Engineer: Our target is a phage tail assembly chaperone: MKDLLNTSAALDDLLMDEDVLTNGRWIRPDPDRDLRILTKPLGDDYTDMQARLQRKAAQGFGGDTSRLPAAQKRQINAKCLIKHALVNVENCVIGGQELDFDAFCALIQEPRGQKLLGLAFIAANMATDADADELKEAEGN

The starting design is an antibody Fv: VH: QITLKESGPTLVKPTQTLTLTCTFSGFSDTTNGMKASWIRQPPGKALEWLASIYSIDVKFYNPSLKSRLTVTKDTSKNQVVLTMTNMDPVDTATYYCARIERRNFDYWGQGTLVTVSS VL: DIQMTQSPSSLSTSVGDRVTITCRASQDISIDLAWYQQKPGKAPKLLIYDASNLQSGVASRFSGSGSGTDFTFTISSLQPEDVATYFCQQGDYSSMTFGQGTKLEIK

How does it sit?

Analyst: Every structure and binding effect here is a computed prediction, not a measurement. H: and L: mark the heavy and light chains, target residues have no prefix, and numbering runs sequentially along each chain.

H:Tyr54, H:Val58, H:Phe60 and L:Tyr93 gather around Ala106 on a target helix. Salt bridges flank them, joining H:Lys35 to Asp100 and Asp102, L:Asp92 to Lys79, and L:Asp32 to Lys83. CDR-L1 also reaches Met49, Arg52 and Leu53.

Engineer: The first step is L:Tyr93Asn. This CDR-L3 tyrosine lies against Ile82, Asp102, Cys105 and Ala106, and hydrogen-bonds to Asp102. What happens?

Analyst: It ranks worse than the start, which remains the incumbent, our best design so far. The variant cannot be placed reliably on the target. Asparagine is probably too small and polar to cover that patch.

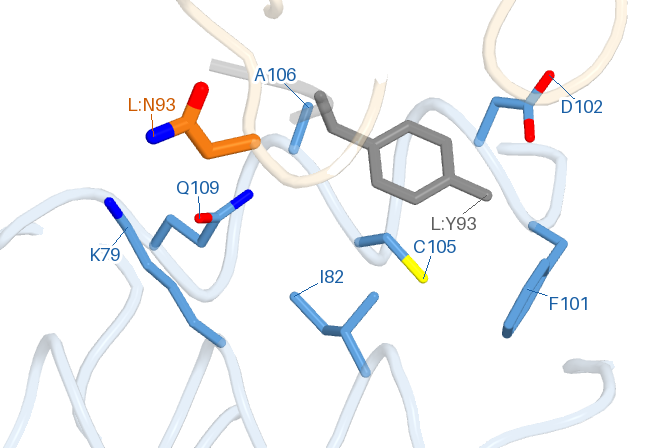
L:Tyr93Asn is overlaid on the earlier pose near Ile82, Asp102, Cys105 and Ala106, with the old side chain gray, the new one orange and target residues blue. These views use one predicted model apiece and draw its polar contacts as dashes; the text counts only contacts that most of the models share.

Engineer: What about L:Gly91Ala, where the glycine just grazes Lys83?

Analyst: The ranking hardly moves, so glycine stays. Alanine finds no lasting partner, and the contacts of L:Gln27 with Leu53 and L:Asp28 with Met49 disappear, suggesting that they contribute little.

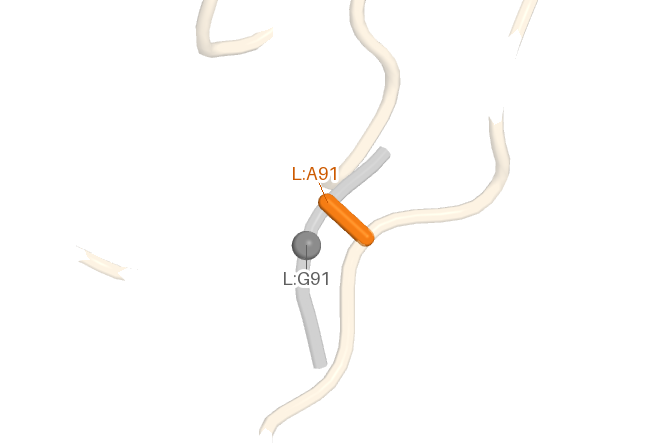
L:Gly91Ala is shown with no target residue near enough to draw.

Engineer: In CDR-H1, H:Thr31 brushes Gln97 in a target loop. How does H:Thr31Ala fare?

Analyst: About level with the incumbent, and it is not kept. Alanine brushes Gln97 too, so the threonine hydroxyl seems dispensable.

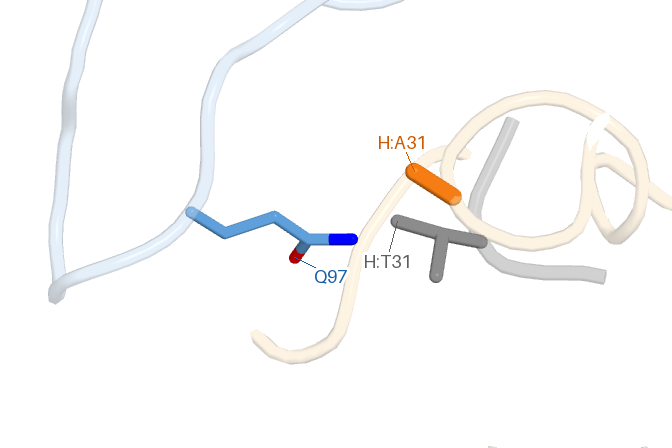
H:Thr31Ala appears beside Gln97.

Engineer: H:Ile56, in CDR-H2, also has only a glancing contact with Gln97. And H:Ile56Leu?

Analyst: That ranks far better and becomes the incumbent. Leucine nestles against Ile94 and Leu99, and a backbone hydrogen bond to Arg112 now comes from it instead of H:Asp57. Moving the branch one carbon outward probably lets the side chain fit these hydrophobic loop residues.

Elsewhere, H:Val58 reaches Glu110, H:Arg102 bonds to the Val87 backbone, and H:Glu101 nears Asp100. H:Lys35 loses its packing against Asp100, as does H:Phe60 against Glu110.

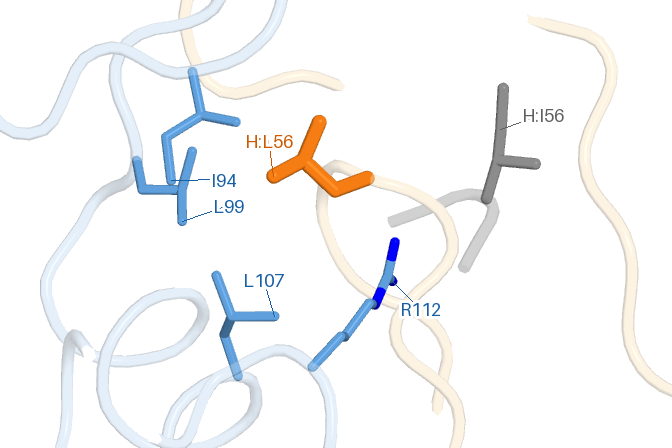
H:Ile56Leu is shown among Ile94, Leu99, Leu107 and Arg112, with the old binder overlaid on the new pose.

Engineer: So H:Glu101, in CDR-H3, sits near the like charges of Asp100 and Asp102. What does H:Glu101Asn do?

Analyst: It ranks much the same, leaving the incumbent in place. Asparagine only skims Asp102. Any repulsion it relieves may be small, or offset by something else.

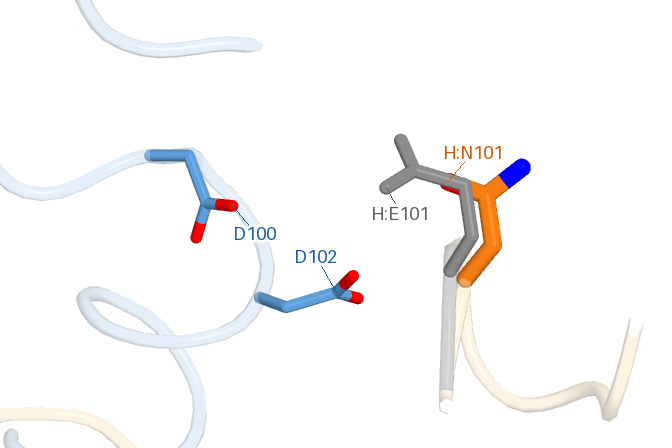
H:Glu101Asn is drawn with Asp100 and Asp102.

Engineer: In the same loop, H:Arg103 makes a backbone hydrogen bond to Asp102. How about H:Arg103Thr?

Analyst: This substitution ranks far worse and is dropped. Threonine holds no steady contact, and the light chain loses hydrogen bonds from L:Asp28 to His84 and L:Ser30 to the Lys83 backbone, although H:Arg102 and L:Tyr93 gain some packing. A short, polar side chain branching next to the backbone may disturb CDR-H3 and the light chain's seating.

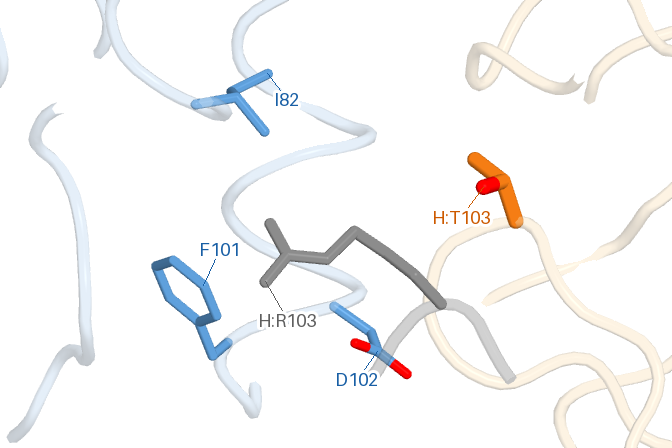
H:Arg103Thr appears near Ile82, Phe101 and Asp102.

Engineer: Back in CDR-H2, H:Phe60 rests on Ala106 and Gln109. Where does H:Phe60Ile land?

Analyst: It ranks worse, so phenylalanine stays. Isoleucine scarcely reaches Ala106. New contacts form elsewhere, including a backbone hydrogen bond from L:Asp92 to Gln109, but H:Leu56 loses its bond to Arg112 and H:Val58 leaves Glu110. The broad ring likely covers the helix in a way isoleucine cannot.

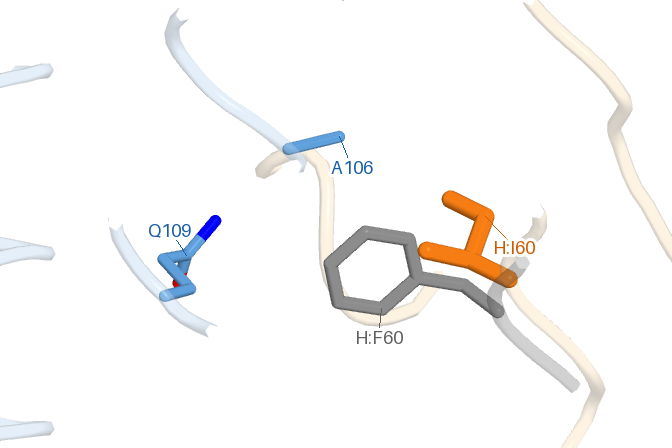
H:Phe60Ile is shown with Ala106 and Gln109.

Engineer: H:Tyr54 covers Asp102, Ala103 and Ala106 on that helix. What comes of H:Tyr54Arg?

Analyst: A far worse ranking, and the incumbent holds. With no dependable pose, the new contacts are unknown. Arginine might seem a partner for Asp102, but the two alanines offer a flat, nonpolar surface that probably suits a ring better than a flexible, charged chain.

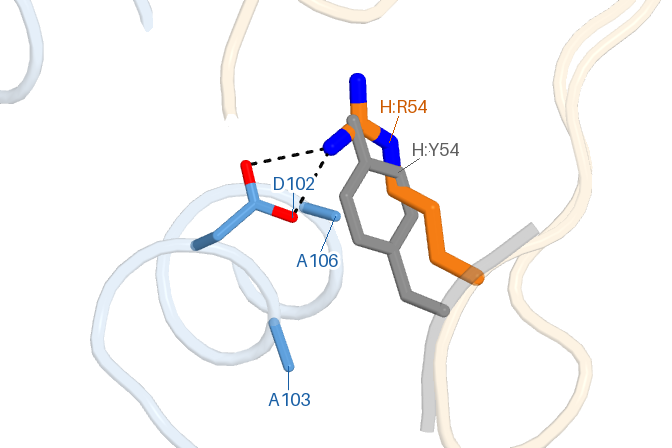
H:Tyr54Arg is drawn beside Asp102, Ala103 and Ala106.

Engineer: The next step is L:Asp92Ser, at the aspartate that forms a salt bridge with Lys79.

Analyst: It ranks far worse and is set aside. No trustworthy placement emerges here either. Serine is shorter and uncharged, so the likely cost is the charge pairing that helps locate CDR-L3 on this lysine-bearing helix.

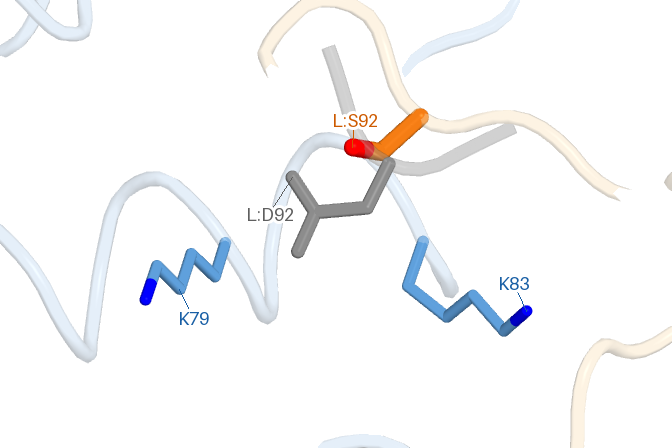
L:Asp92Ser appears with Lys79 and Lys83.

Engineer: H:Val58 touches Ala106, Leu107 and Glu110. What does the extra carbon of H:Val58Ile do?

Analyst: The two rank about equally, and valine is retained. Isoleucine keeps Ala106 and Leu107, while the Glu110 contact passes to H:Phe60. Backbone hydrogen bonds also trade, with L:Gly91 gaining one to Lys83 and H:Arg103 losing one to Asp102. There seems to be room for the carbon but little reward.

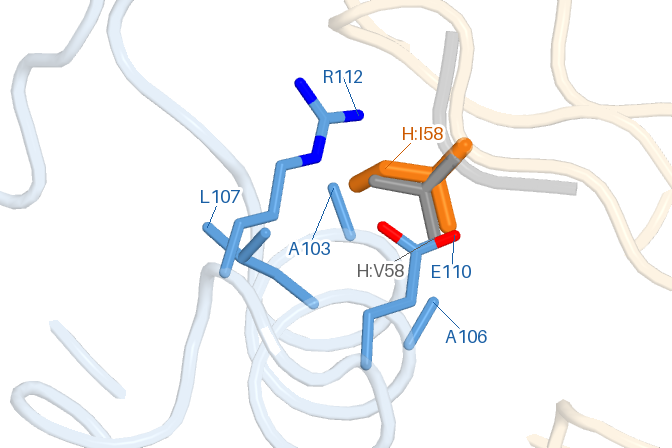
H:Val58Ile is shown among Ala103, Ala106, Leu107, Glu110 and Arg112.

Engineer: L:Met96, in CDR-L3, has no persistent contact with the target. What about L:Met96Phe?

Analyst: It ranks better, joining H:Leu56 in the new incumbent. Phenylalanine has no persistent target contact either. However, H:Lys35 now presses against Asp102, H:Phe60 regains Glu110, and L:Gly91 makes a backbone hydrogen bond to Lys83. H:Glu101 moves away from Asp100, and H:Arg103 loses its bond to Asp102.

Most of those shifts also accompany H:Val58Ile, so the contacts do not readily explain the gain. The ring might steady the loops from within the antibody.

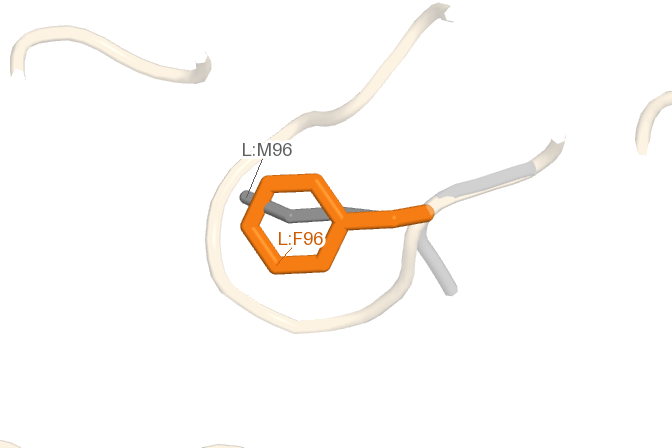
L:Met96Phe is shown without target residues, as none lies close enough.

Engineer: In this incumbent, H:Arg103 hydrogen-bonds to the Ile82 backbone. How does H:Arg103Leu compare?

Analyst: The variant ranks better and takes over as incumbent. Leucine only grazes Lys83 and Asp102, and packing is lost between H:Asn32 and Asp100 and between L:Asp32 and Lys83, so direct contacts offer no explanation. Positive charge appears unnecessary here. Leucine, like arginine and unlike threonine, is bulky and unbranched at its first side-chain carbon, which may suit the loop's shape, though the threonine variant also lacks L:Phe96.

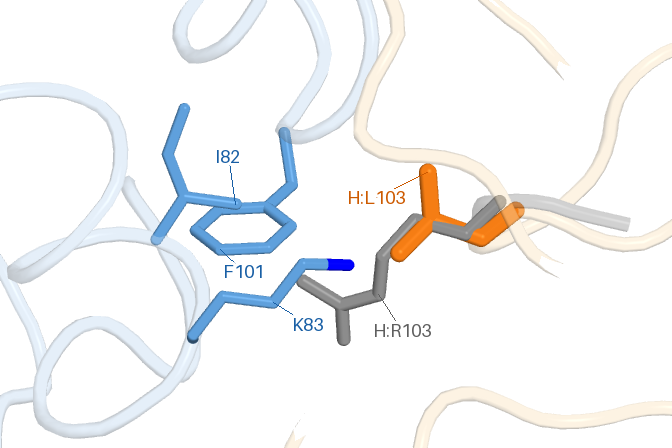
H:Arg103Leu is drawn near Ile82, Lys83 and Phe101.

Engineer: L:Tyr93 still spans Ile82, Asp102, Cys105 and Ala106, with its hydrogen bond to Asp102. And L:Tyr93Val?

Analyst: That ranks worse, so tyrosine remains. Valine keeps Cys105 and Ala106 but misses Ile82 and Asp102. Although H:Asn32 gains contacts with Leu99 and Asp100, H:Tyr54 loses Ala103, H:Phe60 loses Glu110, and L:Asp92 loses a backbone bond to Gln109. Taken with asparagine, this suggests that the site needs tyrosine's reach, with both its ring and its polar tip.

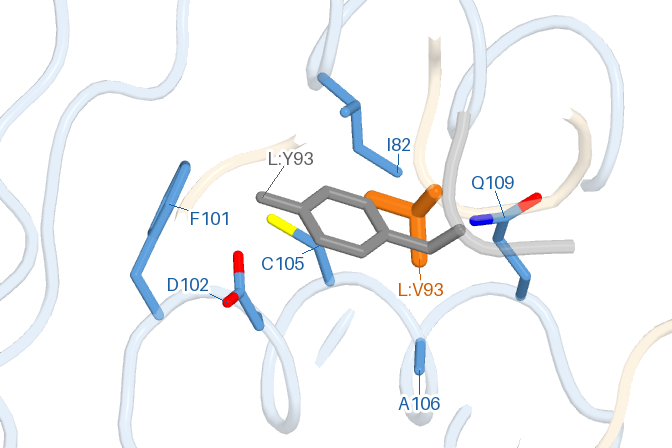
L:Tyr93Val appears with nearby residues including Ile82, Asp102, Cys105 and Ala106.

Engineer: H:Leu56 lies against Ile94 and Leu99, with its backbone bonded to Arg112. What happens with H:Leu56Phe?

Analyst: The ranking is essentially unchanged, and leucine stays. Phenylalanine preserves those contacts and also leans on Arg112, while H:Asn32 regains Asp100. Leucine probably already covers the useful hydrophobic surface.

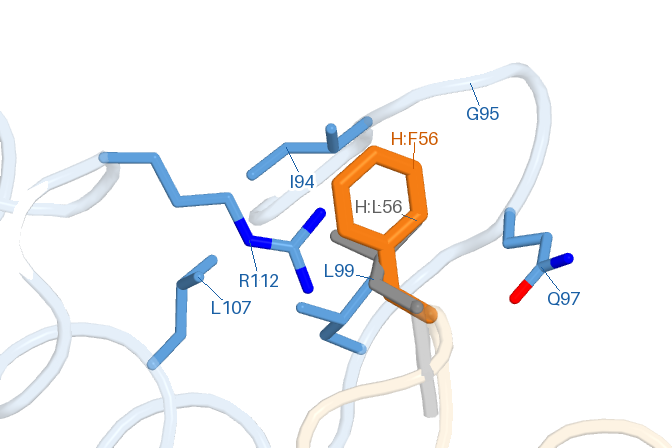
H:Leu56Phe is shown with neighbors including Ile94, Leu99 and Arg112.

Engineer: Which design is best overall?

Analyst: The one carrying H:Ile56Leu, L:Met96Phe and H:Arg103Leu. It ranks far better than the start, and its interface is predicted with confidence.

Its sequence is: VH: QITLKESGPTLVKPTQTLTLTCTFSGFSDTTNGMKASWIRQPPGKALEWLASIYSLDVKFYNPSLKSRLTVTKDTSKNQVVLTMTNMDPVDTATYYCARIERLNFDYWGQGTLVTVSS VL: DIQMTQSPSSLSTSVGDRVTITCRASQDISIDLAWYQQKPGKAPKLLIYDASNLQSGVASRFSGSGSGTDFTFTISSLQPEDVATYFCQQGDYSSFTFGQGTKLEIK

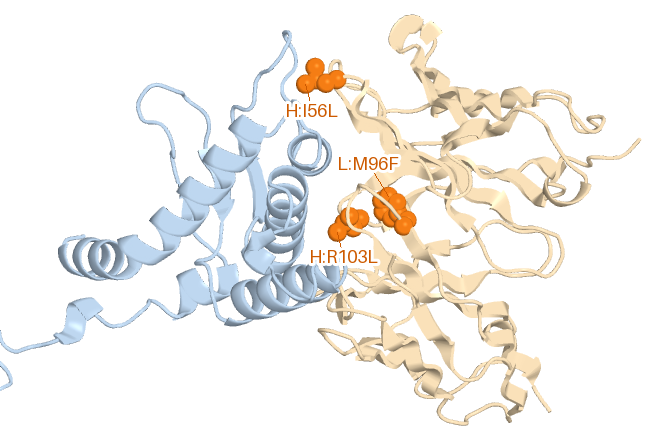
The whole final complex shows the target in pale blue and the binder in pale orange, with H:Leu56, L:Phe96 and H:Leu103 as orange spheres.

Engineer: What does this target want from a binder?

Analyst: The predictions favor aromatic cover for the helix around Ala106, from H:Tyr54, H:Phe60 and L:Tyr93, with valine or isoleucine at H:58. They favor leucine or phenylalanine at H:56 against Ile94 and Leu99, and aspartate at L:92 facing Lys79. The salt bridges from H:Lys35 and L:Asp32 persist, though no substitution tests them. Phenylalanine at L:96 and leucine at H:103 help with little direct contact, perhaps by shaping the loops.

They disfavor shrinking the rings at H:60 and L:93, placing arginine at H:54, trading the L:92 charge for serine, and using the beta-branched isoleucine at H:56 or threonine at H:103.